# Charge and grease on one surface: redesigning a nanobody against a phosphoesterase

Some protein surfaces ask a binder to do two jobs at once. This one, on a phosphoesterase from Marinitoga, sets several acidic glutamates among tyrosines, a phenylalanine and a proline. Glutamates carry negative charge and favor hydrogen bonds or positive partners. The aromatic and proline surfaces favor nonpolar contact. A binder has to serve both without putting the wrong chemistry in the wrong place.

The binder is a nanobody, a single antibody domain that reaches its target mainly through three loops, CDR1 to CDR3. Residues are numbered sequentially along each chain, not by an antibody scheme.

Target sequence (possibly one domain of the full protein): MKKILLISDIHIPTRSTYLQLEKIDYSKYDYIIASGDFIEEEVIFYFKAQSPEFIGVYGNADYYDVKYSLPEKRIINIEGKKIGIIHGHQAGWGDPERLIKRFSNIDIMIYGHTHRPDDRIINNIRCINPGAFCENSYAILEIGSDEVSLKFQKI

Starting nanobody: QVQLVESGGGLVQAGGSLRLSCGASGTIDSIETMGWYRQASGKQRELVASILSSGVEIYADSVKGRFTISRDNAKNTVYLQMNSLKPEDTAVYYCKAFVISGGTTYRYWGQGTQVTVSS

The two are predicted to dock like this:
């Protein structure tokens, strides 16, 4: 069983603060998956300083140092599940039906950009948006051999 | 308005140490973060270290174990102890702060202080 913090659209300092990020108990998680819009590179290093493994992609609002440091999309494997990670600006307003076409052979897609929590299945792919952290939303994804569960959180 | 003033830069031989200081002055409700960025000639500005009001310390990978950030909240001052300096640490070092004033967070930069590490 792996516990994954899903976080997106953080927007420090313009729309959220480190005080809000520090309300999260990072010790509970094996991974942090951040699906973009940190704004500044400092936020990436904040997550890297936490105990979980950090995995991130850049978003459309990110500064050049973030876009230089992180890829546009990623595919990772956790507990045998293939997870595609992408911000969502690549499909304009962030339509997940268009975003899944950017991947081949994934089980789960984690995205952001729309600022709306989402958990639905499209073409046998579970598409998850944790919502915007700057609007007090994040999510917890648990992956085991027999199950994948999602819980939305507020801060 | 808030002003950030750096000091402590200079010329040092490889393997040596320097201590940078940055003081914040002006209208300040609270400081959310203070820290250091650096820019070498012809390169992009990069994070060196930052410290949150909570005491959480953030370091770039290139300086972990050699540099230590600390603060004096009574003076609104941050310090960067730079040990085991290398020629690649040569850069202009800029203080940066996120400051809360009137309920809003503002970003401020200092003017920079030169650090030169010779072999």
């Amino acid at each position: 069983m792996k516990k994954i913090l899903l976080i997106s659209d953080i927007h420090i300092p313009t729309r959220s603060t480190y005080l809000q990020l520090e309300k999260i108990d990072y010790s509970k998680y094996d991974y942090i998956i951040a699906s973009g819009d940190f704004i500044e590179e400092e936020v990436i290093f904040y997550f890297k300083a936490q105990s979980p493994e950090f995995i991130g992609v850049y978003g459309n609002a990110d500064y050049y140092d973030v876009k230089y440091s992180l890829p546009e999309k990623r595919i990772i494997n956790i507990e045998g599940k293939k997870i595609g990670i992408i911000h969502g600006h690549q499909a304009g307003w962030g339509d997940p039906e268009r975003l899944i076409k950017r991947f081949s052979n994934i089980d789960i897609m984690i995205y952001g950009h729309t600022h709306r929590p989402d958990d639905r299945i499209i073409n046998n792919i579970r598409c998850i948006n944790p919502g915007a952290f700057c609007e007090n939303s994040y999510a917890i994804l648990e992956i085991g051999s027999d199950e994948v569960s999602l819980k939305f959180q507020k801060i | 308005q808030v002003q950030l003033v750096e000091s402590g830069g200079g010329l040092v031989q490889a393997g040596g140490s320097l201590r940078l200081s940055c003081g914040a002055s002006g209208t300040i409700d609270s400081i959310e973060t203070m820290g250091w960025y650096r820019q070498a000639s012809g390169k992009q500005r990069e994070l060196v270290a930052s410290i949150l009001s909570s005491g959480v310390e953030i370091y770039a990978d290139s300086v972990k174990g050699r540099f230590t950030i600390s603060r004096d909240n009574a003076k609104n001052t941050v310090y960067l102890q730079m040990n085991s300096l290398k020629p690649e640490d040569t850069a202009v070092y800029y203080c940066k702060a996120f400051v809360i004033s009137g309920g809003t967070t503002y970003r401020y930069w200092g003017q920079g202080t030169q650090v030169t590490v010779s072999s």

Structures and verdicts alike are computed, not measured: every call on binding is a prediction drawn from a modelled interface. Each variant is compared with the baseline, the best design so far.

## V56I

Verdict on V56I, a CDR2 mutation?

Prediction: Detrimental, by a plain margin. The baseline stays as it was.

In the baseline, V56 rests against the target's Y46. Isoleucine is also nonpolar but slightly larger, and the extra bulk may be hard to fit here. The variant's modelled pose is too uncertain to show where I56 goes.

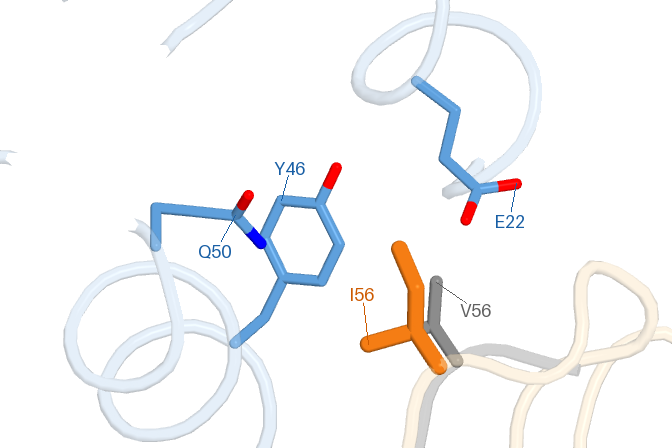
The V56I mutation, with the old side chain in gray, the new one in orange and the target's E22, Y46 and Q50 in blue. Only one of the repeated predictions is pictured each time, with dashes for its possible hydrogen bonds; the description keeps to bonds found in a majority of the models.

## E32V/S50Y/K96L

Should E32V/S50Y/K96L, with one mutation in each CDR, be considered a gain-of-binding variant?

Prediction: No, it loses binding, and by a large margin. The baseline is unchanged.

Three polar contacts are at stake. The side chain of E32 hydrogen-bonds to the backbone of the target's Y18, S50 hydrogen-bonds to the target's E42, and K96 forms salt bridges with the target's E40 and E42. Leucine cannot replace lysine's positive charge, a likely part of the cost. The new pose is unreliable, and the three effects cannot be separated.

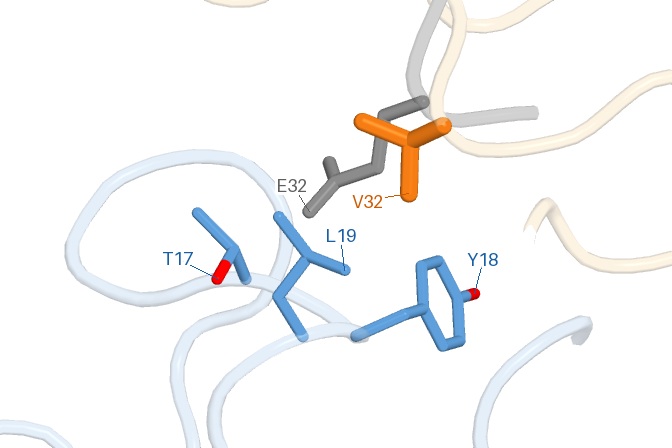
The E32V mutation beside the target's T17, Y18 and L19.

## S50W/S53T/R107F

Judge the S50W/S53T/R107F variant, mutated in CDR2 and CDR3: does binding to the target drop?

Prediction: Yes, it drops a long way. The baseline stays in place.

S50 sits against the target's E42 and hydrogen-bonds to it, R107 forms a salt bridge with the target's E40, and S53 has no steady contact. Tryptophan is far bulkier than serine, so crowding at position 50 is a reasonable suspicion. No trustworthy pose is available to test it, and the mutations were made together.

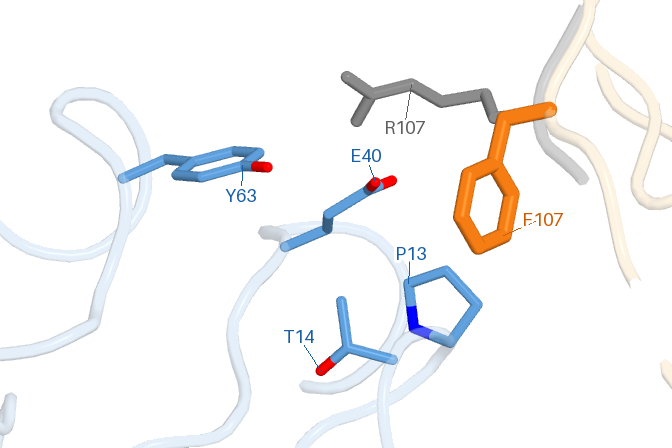
The R107F mutation, laid onto the earlier design's pose, near the target's P13, T14, E40 and Y63.

## T33S/V56I/I58L

Verdict on T33S/V56I/I58L, one mutation in CDR1 and two in CDR2?

Prediction: Beneficial, by a plain margin. All three mutations are carried into the new baseline.

T33 packed against the target's Y18; S33 instead hydrogen-bonds to the target's E42, which may help. I56 now lies against the target's E22 rather than Y46, while L58 keeps Y46 but gives up F45. K96 loses its salt bridge with E42. V56I alone was predicted to hurt, so its effect may depend on its neighbors, but no single mutation can be given the credit.

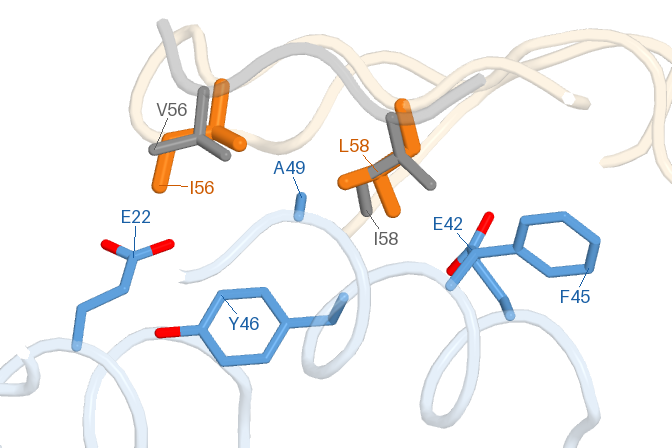
The V56I and I58L mutations among the target's E22, E42, F45, Y46 and A49.

## R107V

Should R107V, in CDR3, be considered a gain-of-binding variant?

Prediction: No, binding is neutral. The baseline keeps R107.

The salt bridge from R107 to the target's E40 disappears, and V107 makes only slight contact with the target's P13 and E40. Nearby, F98 gains contact with the target's Y18 and E42, while S50 no longer packs against E42. K96 still offers a positive charge to E40, which may cushion the loss.

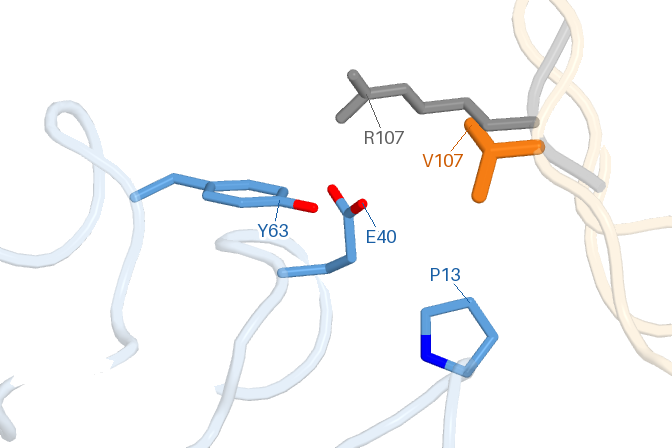
The R107V mutation near the target's P13, E40 and Y63.

## S53G

Judge the S53G variant, mutated in CDR2: does binding to the target drop?

Prediction: No, it climbs by a plain margin. G53 joins the baseline.

S53 only grazes the target's L19, and G53 has no steady contact at all. The contacts therefore do not explain the gain. Glycine is smaller and more flexible than serine, so the loop may settle more easily, but that is only an inference.

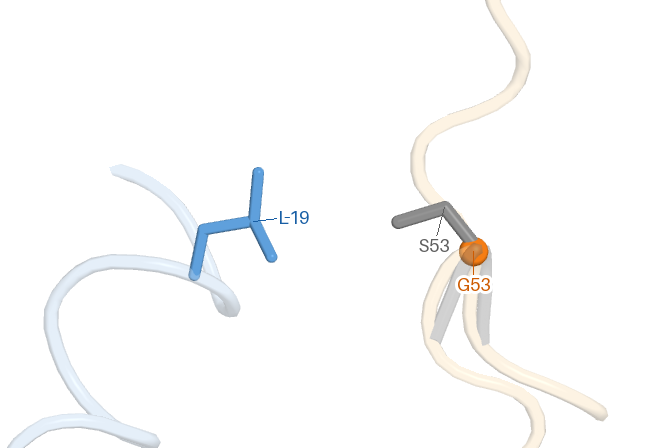
The S53G mutation near the target's L19.

## F98L

Verdict on F98L, in CDR3?

Prediction: Beneficial, by a plain margin. L98 is carried forward.

Both side chains pack against the target's P13 and E40, so the direct contacts look alike. What changes is next door: R107 now also packs against the target's Y63. Leucine is smaller than phenylalanine and not aromatic, and may leave its neighbors more room.

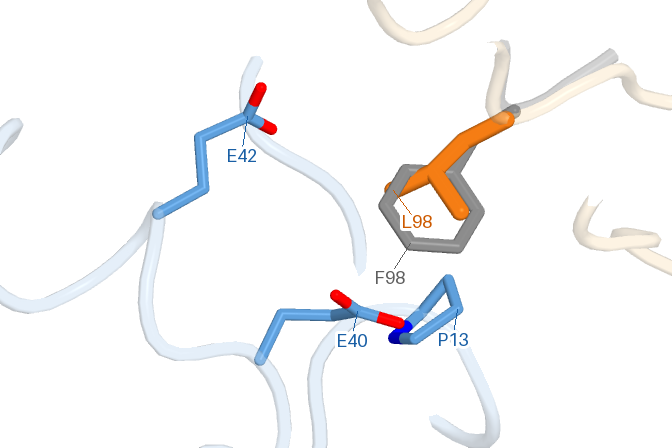
The F98L mutation beside the target's P13, E40 and E42.

## S33T/S54T/T105P

Should S33T/S54T/T105P, mutated across all three CDRs, be considered a gain-of-binding variant?

Prediction: No, it loses binding heavily. The baseline is kept.

S33 trades its hydrogen bond to the target's E42 for packing against Y18 and E42. S54 loses its hydrogen bond to the target's E22, and T54 hardly meets that residue. P105 still packs on the target's P13. K96 regains a salt bridge with E42, but L98 loses contact with E40. The missing hydrogen bonds to glutamates probably matter, though the mutations are not tested apart.

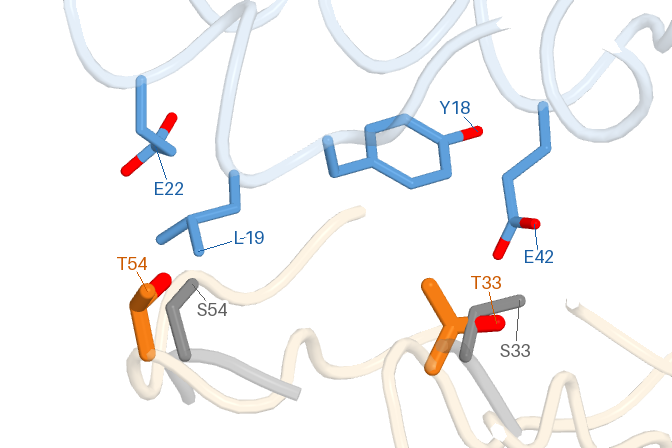
The S33T and S54T mutations near the target's Y18, L19, E22 and E42.

## S50A/S54D/R107S

Judge the S50A/S54D/R107S variant, mutated in CDR2 and CDR3: does binding to the target drop?

Prediction: Yes, it drops sharply. The baseline does not move.

Before the change, S50 hydrogen-bonds to the target's E42, S54 to the target's E22, and R107 pairs with E40 while packing on Y63. S54D would bring a negative charge toward the negative E22, a probable source of repulsion. The pose is too uncertain to confirm this or to divide the blame.

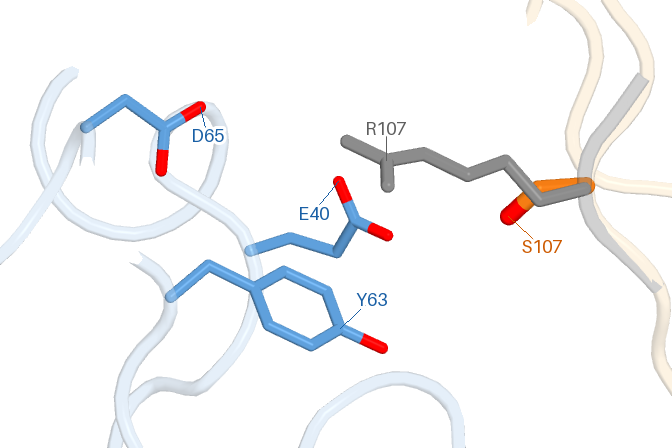
The R107S mutation, laid onto the earlier design's pose, near the target's E40, Y63 and D65.

## L58G

Verdict on L58G, in CDR2?

Prediction: Detrimental, by a large margin. L58 stays in the baseline.

L58 packs against the target's F45 and Y46; G58 barely reaches F45. Glycine has no side chain to cover this nonpolar surface, the likely root of the loss. S33 and S50 also lose their hydrogen bonds to the target's E42. New contacts from L47 to E41 and from K96 to E42 do not make up for it.

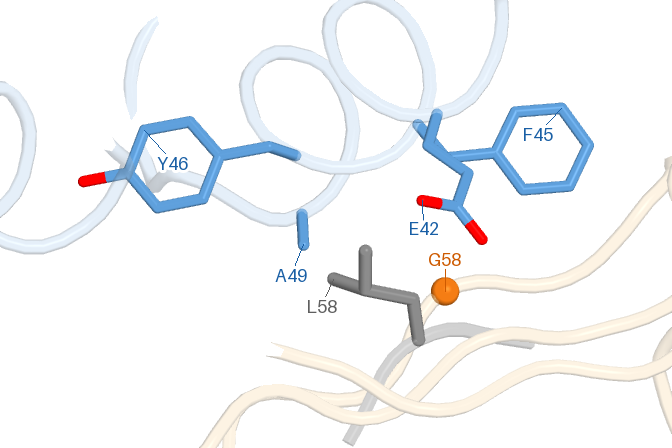
The L58G mutation near the target's E42, F45, Y46 and A49.

## S54I

Should S54I, in CDR2, be considered a gain-of-binding variant?

Prediction: No, it loses binding by a large margin. The baseline keeps S54.

S54 hydrogen-bonds to the target's E22. I54 cannot, although it packs against the target's Y18, L19 and E22. More contact does not mean better contact: a nonpolar side chain probably pays for crowding a charged glutamate without satisfying it.

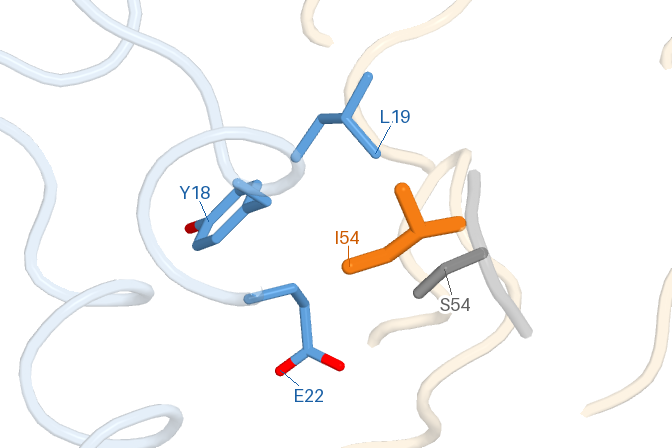
The S54I mutation beside the target's Y18, L19 and E22.

## L58N

Judge the L58N variant, mutated in CDR2: does binding to the target drop?

Prediction: Yes, it drops far. L58 remains.

Asparagine is close to leucine in size but polar, and L58 faces the target's F45 and Y46. Polarity is thus the likely problem, although the variant's pose is too unsure to show the new contacts.

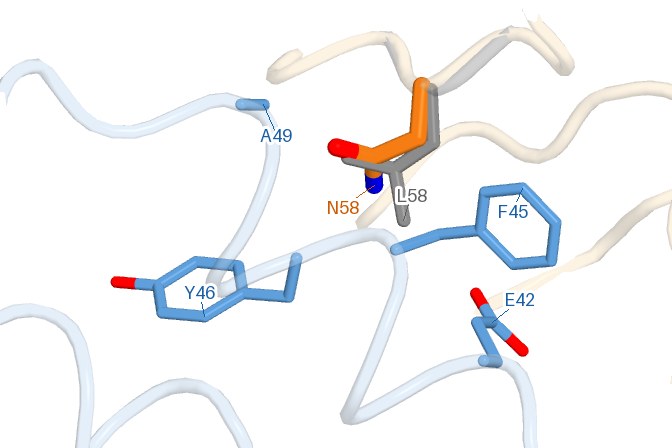
The L58N mutation near the target's E42, F45, Y46 and A49.

## Y59F

Verdict on Y59F, at the end of CDR2?

Prediction: Neutral. The baseline keeps Y59.

The mutation removes a hydroxyl group and leaves the aromatic ring. Before and after, the residue only brushes the target's F45, so the hydroxyl probably has little to do at this interface.

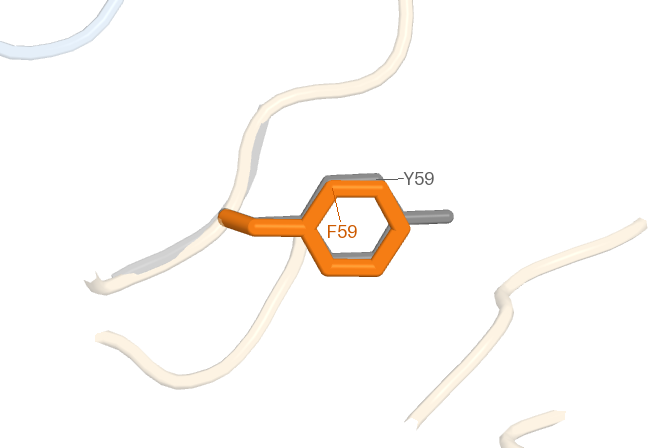
The Y59F mutation, with no target residue close enough to be drawn.

## S50D/L52I/L98F

Should S50D/L52I/L98F, mutated in CDR2 and CDR3, be considered a gain-of-binding variant?

Prediction: No, it loses binding by a large margin. The baseline holds.

D50 sets a negative charge close to the target's negative E42, where S50 had hydrogen-bonded; repulsion is a likely contributor. I52 still packs on the target's Y18 and Y46, and F98 on P13 and E40. Elsewhere, S33 loses its hydrogen bond to E42 and R107 its salt bridge with E40. Y37 gains a hydrogen bond to E42, and the backbone of S54 gains one to E22, without rescuing the variant.

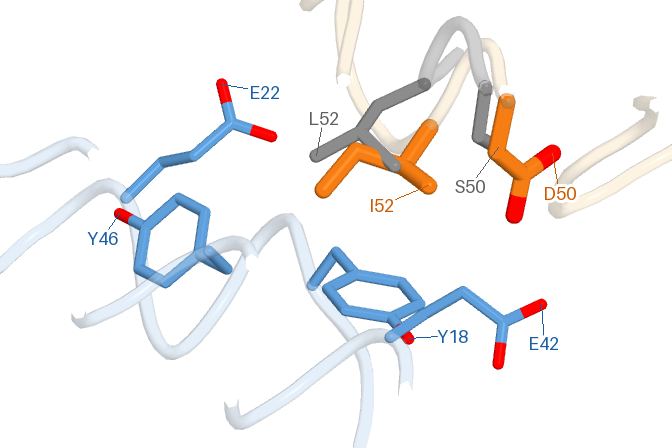
The S50D and L52I mutations near the target's Y18, E22, E42 and Y46.

## E32F/L58I/I100T

Judge the E32F/L58I/I100T variant, mutated across all three CDRs: does binding to the target drop?

Prediction: Yes, it drops by a large margin. The baseline is unchanged.

F32 packs on the target's P13 and T17 but loses the hydrogen bond to Y18's backbone, which phenylalanine's nonpolar side chain cannot make. I58 keeps F45 and loses Y46. Position 100 has no steady contact either way. K96 gains a salt bridge with E42, while S33 loses its hydrogen bond there and S50 its packing. The shares of blame remain unknown.

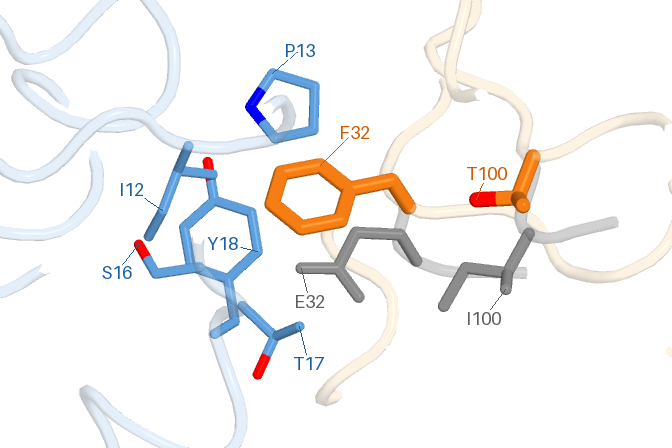
The E32F and I100T mutations near the target's I12, P13, S16, T17 and Y18.

## The final design

The overall best is the baseline set by F98L. It carries T33S, S53G, V56I, I58L and F98L, and is predicted to bind far better than the starting nanobody.

Final nanobody: QVQLVESGGGLVQAGGSLRLSCGASGTIDSIESMGWYRQASGKQRELVASILGSGIELYADSVKGRFTISRDNAKNTVYLQMNSLKPEDTAVYYCKALVISGGTTYRYWGQGTQVTVSS

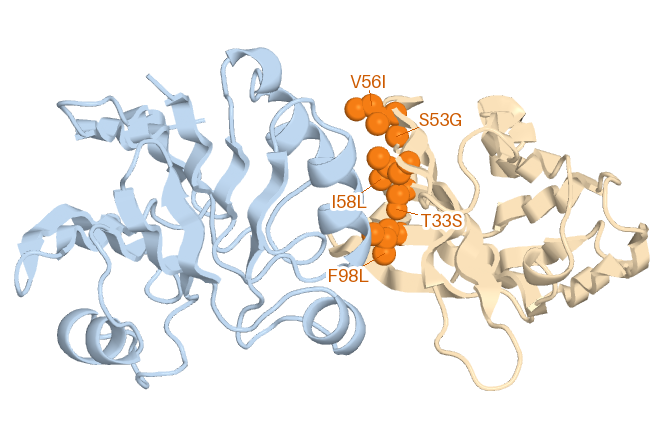
The whole final complex, with the target in pale blue, the binder in pale orange and the side chains that differ from the start as orange spheres.

## What this target wants from a binder

The predictions favor small hydroxyl side chains facing the target's glutamates. S54, near E22, has the clearest case: isoleucine alone is costly, and threonine and aspartate both appear in failed combinations. S50, near E42, looks similar, but its replacements were only tested alongside other mutations. S33 also belongs to this group, with the same doubt.

Position 58 favors leucine against F45 and Y46. Glycine and asparagine each fail there alone, while isoleucine's weakness is only suggested by a combination. At 98, leucine is favored over phenylalanine, and at 53 glycine over serine, for reasons the contacts do not settle. Isoleucine at 56 looks useful only in the right company.

K96 and E32 make sensible polar contacts, but their replacements were never isolated. R107 looks less essential, since valine was neutral in an earlier baseline. Above all, the predictions advise against adding negative charge near E22 or E42, putting nonpolar bulk at 54, or leaving F45 and Y46 without a nonpolar partner.